# A nanobody at the helix and strand edge of a DUF2249 protein

A phenylalanine projects from a helix of the target, a DUF2249 domain-containing protein from Halobacteria. A nanobody gathers side chains from its CDR1 and CDR2 loops around this ring, while its long CDR3 pairs with a nearby strand among acidic residues.

Target sequence: MHTRLATRQTSMYSIEGVFDRTDAPADRPRDHLDVRSMGPPNPLAKTLERLPELDDDVVLVQRNDRVPQFLLPKLDERGYAYESVEREDDVVTLIWRDA

Starting nanobody: EVQLVESGGGLVQPGGSLRLSCAASGRTFNIVLMAWYRQAPGKGRELVAGIASDGDTIYADSVKGRFTISRDNAKNTLYLQMNSLRPEDTAVYYCAAYQSRKRGGIVIISNRNQYWGQGTLVTVSS

Backbone model:
């Protein structure tokens, strides 16, 4: 019995629940970027501008109203790890550097 | 699970044209994005163009107006029409596919859900 360990699944409607369902490092500092109110091309541009400003141990938590489909190849080009998770009303993309 | 095979590379003079193809086979459901990348000798792999399942496209600035990406969903085939080729376009061109998957009832796209072809060489030289 894991009485002291947070092994239980949290709701996917929380950011903790998103981390629990991904391989993203849950114990690192986080930076949040909500692009749901932005029109193209601002979600892509703002995300790519933010990432180099972050320390290498920070996970960017990006919220979008849709899968950020063209962000993903740009992240691959730049060597970032990522997981993009579709929820009922939004999409959360976790972006980080492997240490 | 998804196999990607590029073709159509070759030697061409500056100003010439080539059309690359990438045939996808295997478990090709839920491919949300396909893309062309290129890698010149001694350089990193760079995004050339991408096309989403809804038809939206993106291009690297260096190829806008010269290259056209297109996709035939019935054939699971990706194309890159390359016009007005320049020596700096010389590279191995790779096809990539991005697949979404369900994991515990949640739809996820990650670095683990991408597939790559083995590449086709394009040489632009006079």
């Amino acid at each position: 019995m894991h009485t002291r360990l947070a092994t239980r699944q949290t709701s996917m409607y929380s950011i903790e629940g998103v981390f629990d369902r991904t391989d993203a490092p849950a114990d690192r500092p986080r930076d949040h970027l909500d692009v749901r109110s932005m029109g193209p091309p601002n979600p892509l541009a703002k995300t790519l501008e933010r990432l180099p400003e972050l320390d290498d141990d920070v996970v960017l938590v990006q919220r979008n109203d849709r899968v950020p489909q063209f962000l993903l190849p740009k992240l691959d080009e730049r060597g970032y790890a990522y997981e993009s998770v579709e929820r009922e009303d939004d999409v959360v993309t976790l972006i980080w550097r492997d240490a | 699970e998804v196999q990607l095979v590029e073709s159509g590379g070759g030697l061409v003079q500056p100003g010439g044209s080539l059309r690359l193809s990438c045939a996808a086979s295997g478990r090709t459901f839920n491919i949300v994005l396909m893309a062309w990348y290129r890698q010149a000798p001694g350089k990193g792999r760079e995004l050339v163009a991408g096309i989403a399942s809804d038809g939206d496209t993106i291009y690297a600035d260096s190829v806008k107006g010269r290259f056209t990406i297109s996709r035939d969903n019935a054939k699971n085939t990706l194309y890159l029409q390359m016009n007005s080729l320049r020596p700096e376009d010389t590279a191995v061109y790779y096809c990539a596919a991005y697949q979404s998957r369900k994991r515990g009832g949640i739809v996820i796209i990650s670095n683990r859900n991408q597939y790559w072809g083995q590449g086709t060489l394009v040489t632009v030289s006079s």

All structures and binding changes here come from computational prediction, not measurement. Numbering runs sequentially along each chain, without an antibody scheme. Each round mutates the parent sequence, meaning the best nanobody so far, and is judged against it.

## The helix face and the adjoining strand

Round 1 makes T57A and Q114K. Binder Thr57 grazes target Phe70, and binder Gln114 hydrogen-bonds to target Asp76. Our model suggests that the pair has little effect on recognition, so the parent sequence stays. Ala57 still grazes the ring, and Lys114 forms a salt bridge with Asp76 without evident net benefit.

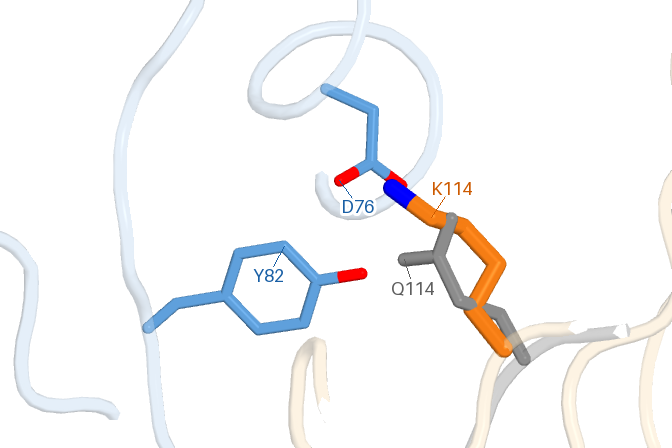
Q114K beside target Asp76 and Tyr82, with the old side chain gray, the new one orange and target residues blue. These views use one predicted model apiece and draw its polar contacts as dashes; the description keeps to bonds found in a majority of the models.

Round 2 combines L33N and N111L. Binder Leu33 rests on target Phe70 and Pro73, while Asn111 in CDR3 hydrogen-bonds to target Asp76 and the backbone of Tyr80 and Tyr82. Following these mutations, the nanobody is predicted to bind far less tightly. No reliable bound arrangement emerges, so the loss of nonpolar packing and of hydrogen bonds are only candidate explanations.

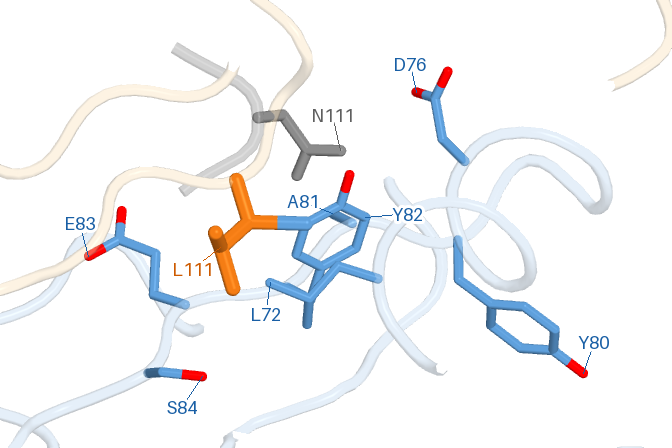
N111L with target Asp76, Tyr80, Ala81 and Tyr82.

Round 3 introduces I108L and S110T, at two CDR3 positions that lie against target Glu83. Afterward, the modelled nanobody likely binds as before, and neither mutation is kept. Leu108 only brushes the target, while Thr110 adds a hydrogen bond to the backbone of target Tyr82. A small loss and a small gain may cancel.

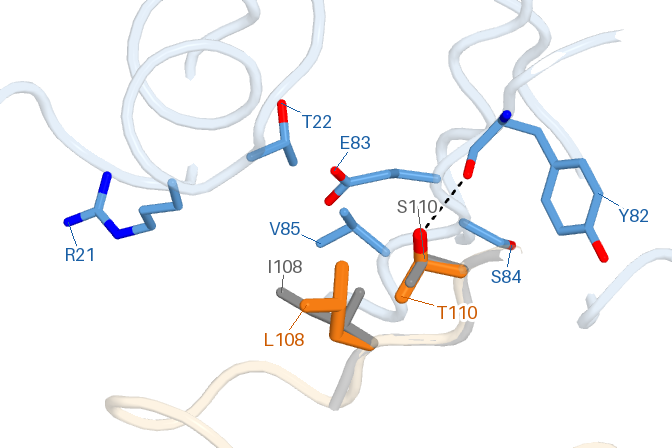
I108L and S110T along target Tyr82 to Val85.

Round 4 makes I58R and S110R, replacing residues that touch target Phe70 and Glu83, respectively. The predicted effect on binding is a reduction. Both contacts persist, and Arg110 adds a salt bridge to Glu83. The contacts do not explain the decline, although stripping water from charged groups can cost more than an ion pair repays.

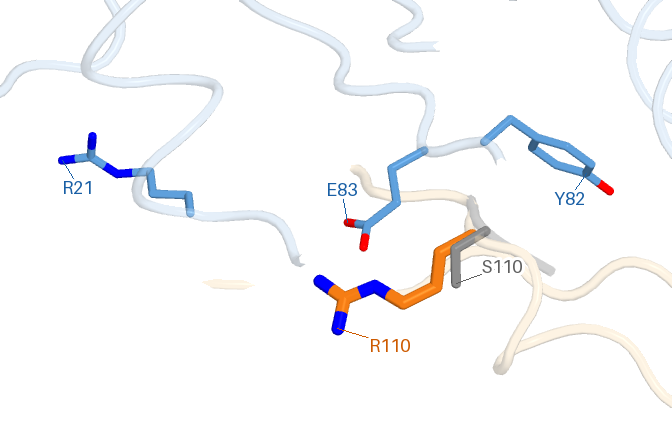
S110R near target Arg21, Tyr82 and Glu83.

Round 5 pairs I58D, at the same Phe70 contact, with N111T, at the asparagine linking the target's helix and strand. Our model suggests that recognition is about unchanged, and the parent sequence stands. Binder Asp58 stays against Phe70 and forms a salt bridge with target Lys74. Thr111 loses the bonds to target Asp76 and Tyr80 but holds the Tyr82 backbone through its hydroxyl and main chain, which may compensate.

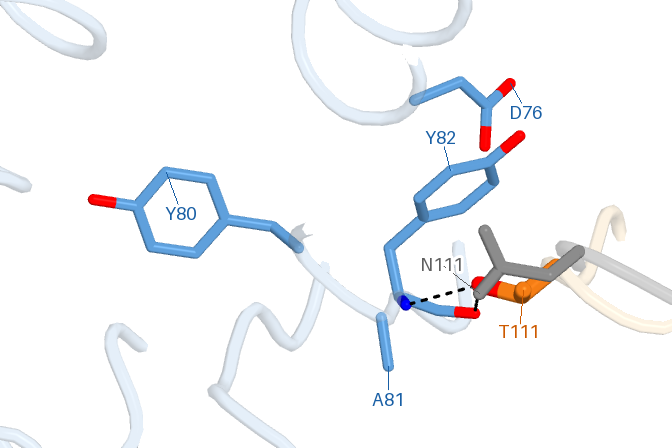
N111T beside target Asp76, Tyr80, Ala81 and Tyr82.

Round 6 tests I58M and V107L. Binder Ile58 touches target Phe70, and binder Val107 lies against target Glu86, sharing a backbone hydrogen bond. After these mutations, the modelled nanobody likely binds tighter, and both enter the parent sequence. Their contacts are unchanged in kind, but binder Ile108 and Ile109 gain packing against target Val85 and Ser84, while Ile106 and Arg112 lose some of theirs. CDR3 may sit better on the strand, or flexible methionine may fit the ring better.

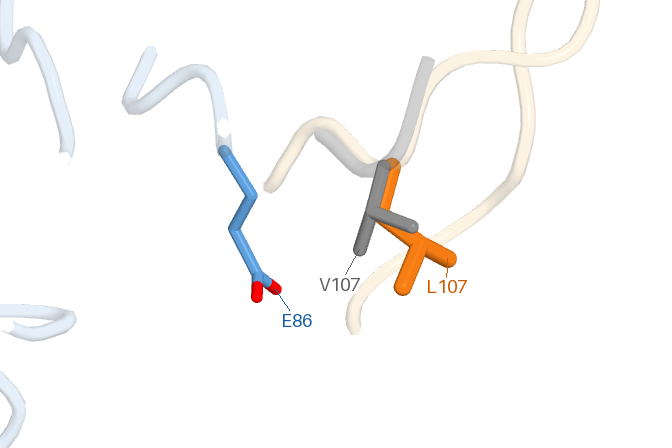
V107L against target Glu86.

## Around target Asp76

Round 7 makes D56N and Y98G. Binder Asp56 touches target Phe70, while binder Tyr98 covers target Leu72 and Pro73 and hydrogen-bonds to Asp76. The computed effect is a reduction in binding. Asn56 finds a hydrogen bond to target Gln69, but Gly98 makes no lasting contact, and binder Leu33 and Ile109 lose packing against the helix. Removing the aromatic ring plausibly leaves a gap, though its effect is not isolated.

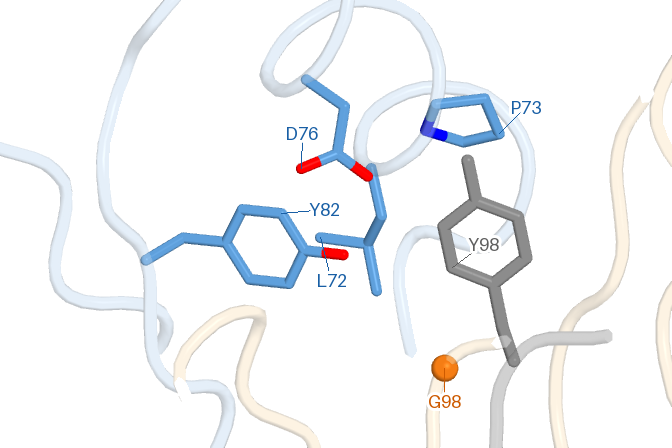
Y98G opposite target Leu72, Pro73, Asp76 and Tyr82.

Round 8 combines S100T and Q114K. Binder Ser100 skims target Glu86, and Gln114 now hydrogen-bonds to target Asp76 and Tyr82. Our model suggests that the pair greatly hinders recognition. Thr100 has no stable contact, Lys114 trades the hydrogen bonds for an Asp76 salt bridge, and the strand packing gained in round 6 disappears. Since Q114K is tolerated in round 1, the cause may be Thr100 or the changed parent sequence.

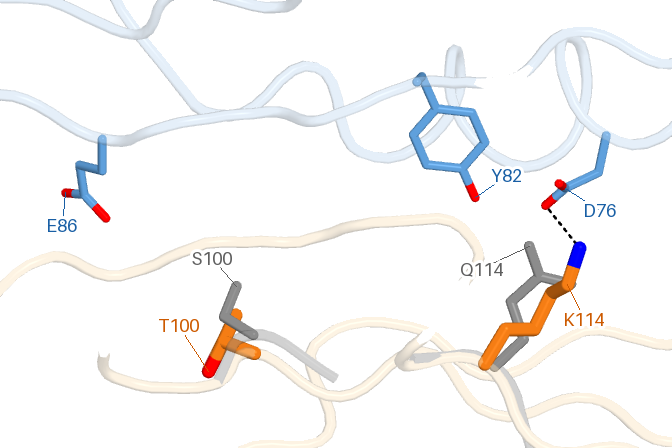
Q114K and S100T with target Asp76, Tyr82 and Glu86.

Round 9 introduces S110W, at the contact with target Glu83, and Q114R, at the bonds to target Asp76 and Tyr82. Following these mutations, the nanobody is expected to bind less tightly. Trp110 stays on Glu83 and Arg114 pairs with Asp76, but binder Arg103 loses its salt bridge to Glu83, and packing against target Gln69 and Arg21 lapses. The added bulk may displace neighbors.

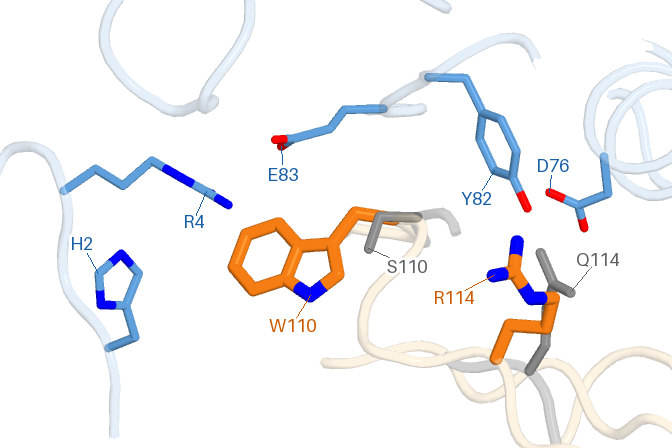
S110W and Q114R near target Asp76, Tyr82 and Glu83.

Round 10 makes A52L and Y98R. Binder Ala52 touches target Gln69, and Tyr98 spans target Leu72, Pro73 and Asp76. Afterward, the modelled nanobody likely binds much more loosely. Leu52 keeps its contact, while Arg98 bonds to target Asp76 and Tyr82 but no longer covers Leu72 and Pro73. Together with round 7, this suggests that the patch prefers a broad, largely nonpolar ring.

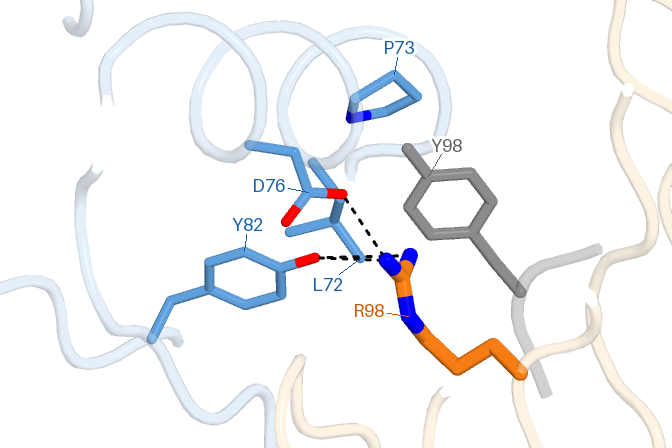
Y98R facing target Leu72, Pro73, Asp76 and Tyr82.

## The CDR3 tip near target Met12

Round 11 tests I106Y and I109V. Binder Ile106 contacts target Met12 and Arg21, while Ile109 touches target Leu72 and Ser84 and pairs with the Ser84 backbone. The predicted effect is an improvement, and both mutations join the parent sequence. Tyr106 adds a hydrogen bond to the Met12 backbone and reaches target Val85 and Arg87. Val109 retains the Leu72 contact and backbone pairing. Tyrosine's reach is a plausible contributor, though valine may also help.

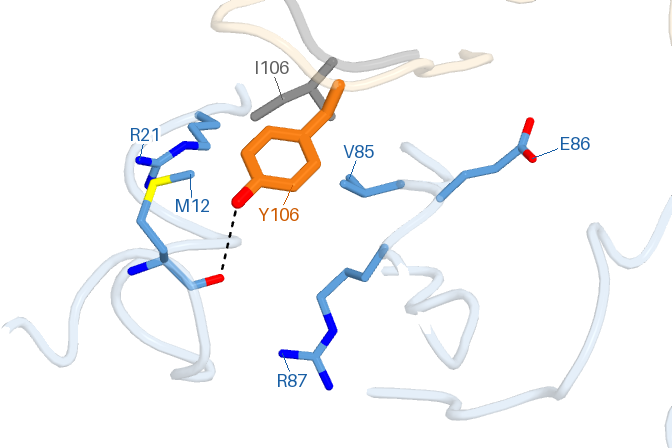
I106Y among target Met12, Arg21, Val85 and Arg87.

Round 12 makes M58I, at the contact with target Phe70, and Y106V, replacing that wide-reaching tyrosine. Our model suggests that recognition is essentially unaffected, so the parent sequence remains. Ile58 still meets the ring, while Val106 touches only target Met12 and Val85. Apparently neither the methionine nor the tyrosine's extra contacts are indispensable.

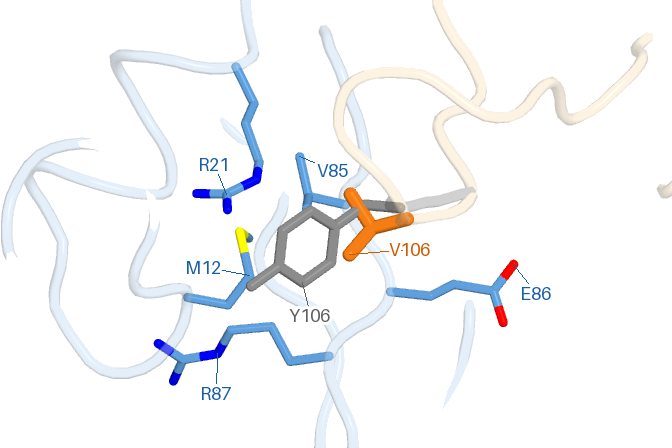
Y106V with target Met12, Arg21, Val85 and Arg87.

## The junction of helix and strand

Round 13 combines R103N and N111F. Binder Arg103 bonds to the backbone of target Arg21 and pairs with Glu83, while Asn111 bonds to target Asp76, Tyr80 and Tyr82. Following these mutations, the nanobody is predicted to bind less tightly. Asn103 keeps the Arg21 bond but loses the salt bridge. Phe111 reaches target Trp96 and pairs with Tyr82 through its main chain, which may not repay the lost polar contacts.

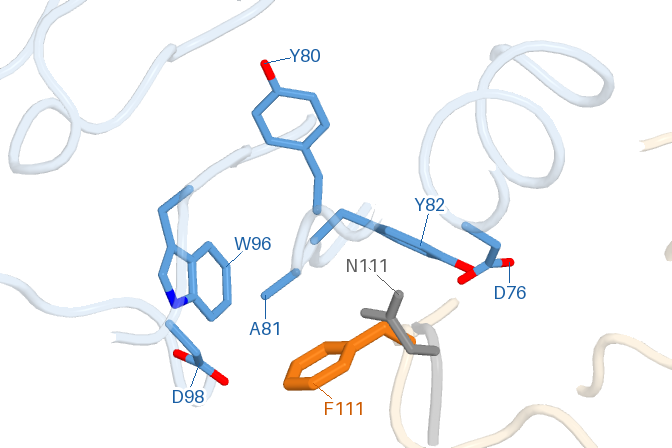
N111F near target Asp76, Ala81, Tyr82 and Trp96.

Round 14 introduces L33Q and M58L. Binder Leu33 lies over target Gln69, Phe70 and Pro73, with Met58 also against Phe70. After the change, the modelled nanobody likely binds far more loosely. Both new residues still touch Phe70, and Gln33 even bonds to its backbone, so the contacts give no clear explanation. Burying a polar amide on this nonpolar patch may be costly, consistent with round 2.

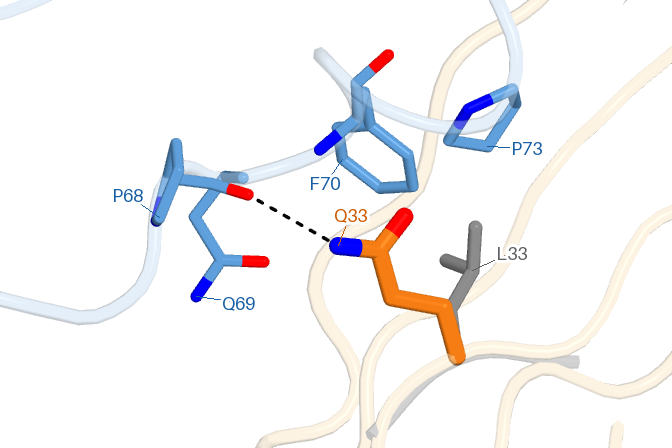
L33Q over target Gln69, Phe70 and Pro73.

Round 15 makes N111L, at the hydrogen bonds around target Tyr82, and R112F, at an arginine paired with target Asp23 and Glu83. The computed effect is a large reduction in binding. Leu111 merely rests on target Ala81 and Tyr82, and Phe112 finds no persistent partner. Nonpolar side chains probably leave these carboxylates and backbone groups poorly satisfied.

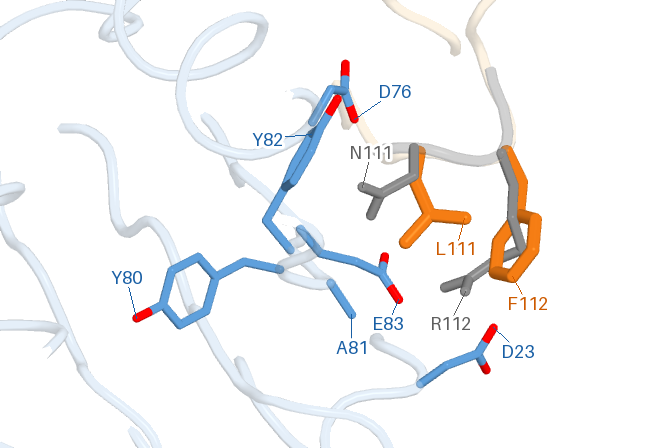
N111L and R112F with target Asp23, Asp76, Tyr82 and Glu83.

Round 16 pairs R103N with N111T, again replacing the partners of target Glu83 and of Asp76, Tyr80 and Tyr82. Our model suggests that this strongly hinders recognition. Asn103 lacks the salt bridge, and Thr111 holds Tyr82 by a main-chain bond alone. Threonine is tolerated in round 5, where its hydroxyl is engaged, so context seems to matter. Phenylalanine costs less alongside the same R103N, so bulk alone cannot explain position 111.

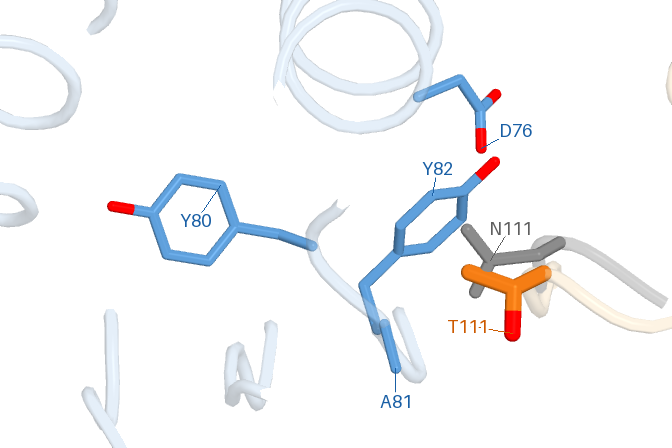
N111T opposite target Asp76, Tyr80, Ala81 and Tyr82.

Round 17 makes N111S and Q114V, replacing two amides that each hydrogen-bond to target Asp76 and Tyr82. Following these mutations, the nanobody is predicted to bind more tightly, and both are kept. Ser111 lies against target Ala81 and Tyr82, holding the latter's backbone through both hydroxyl and main chain, while Val114 makes only glancing contact. Binder Ser110 gains a hydrogen bond to target Glu83, and binder Tyr37 one to the backbone of target Pro73. A closer fit along the strand may outweigh the lost Asp76 bonds.

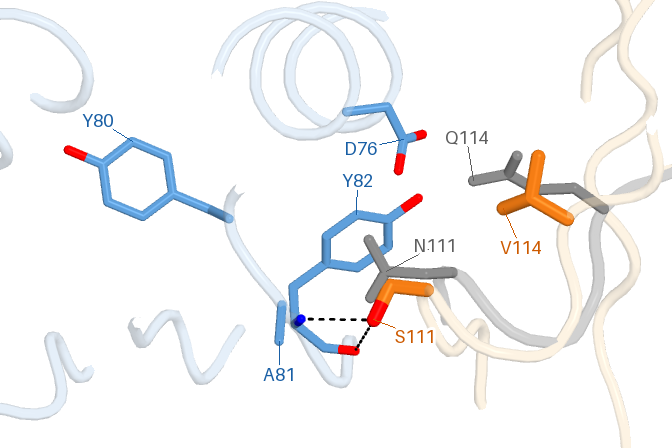
N111S and Q114V beside target Asp76, Tyr80, Ala81 and Tyr82.

## The interface as a whole

The best design is that of round 17, carrying I58M, I106Y, V107L, I109V, N111S and Q114V. It is predicted to bind far better than the starting nanobody, with a confidently modelled interface.

Final nanobody: EVQLVESGGGLVQPGGSLRLSCAASGRTFNIVLMAWYRQAPGKGRELVAGIASDGDTMYADSVKGRFTISRDNAKNTLYLQMNSLRPEDTAVYYCAAYQSRKRGGYLIVSSRNVYWGQGTLVTVSS

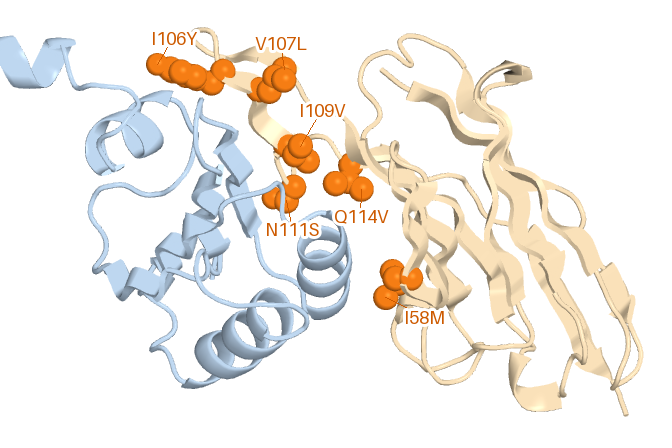
The final complex, with the target pale blue, the binder pale orange and side chains that differ from the start as orange spheres.

Because the mutations come in pairs, preferences at single positions remain inferences. On the target helix, the predictions favor nonpolar cover for Phe70, Leu72 and Pro73, supplied by binder Leu33 and aromatic Tyr98 with support from framework Tyr37 and Leu47. Binder position 58 is more permissive, accepting methionine or isoleucine, and even aspartate in one pairing.

Along the strand, they favor backbone pairing from binder positions 107, 109 and 111 to target Glu86, Ser84 and Tyr82. Hydrophobic or aromatic side chains suit positions 106 to 109, and small polar ones suit 110 and 111, especially when the side chain at 111 bonds to the target backbone. They also favor keeping binder Arg103 and Arg112 near target Asp23 and Glu83.

The predictions disfavor designs with polar amides at binder position 33, no ring at 98, bulky residues at 110, or nonpolar ones at 111 and 112. No mutation that makes its own new salt bridge belongs to an improved design, so the modelled surface appears to reward close fit and backbone hydrogen bonds more than added charge.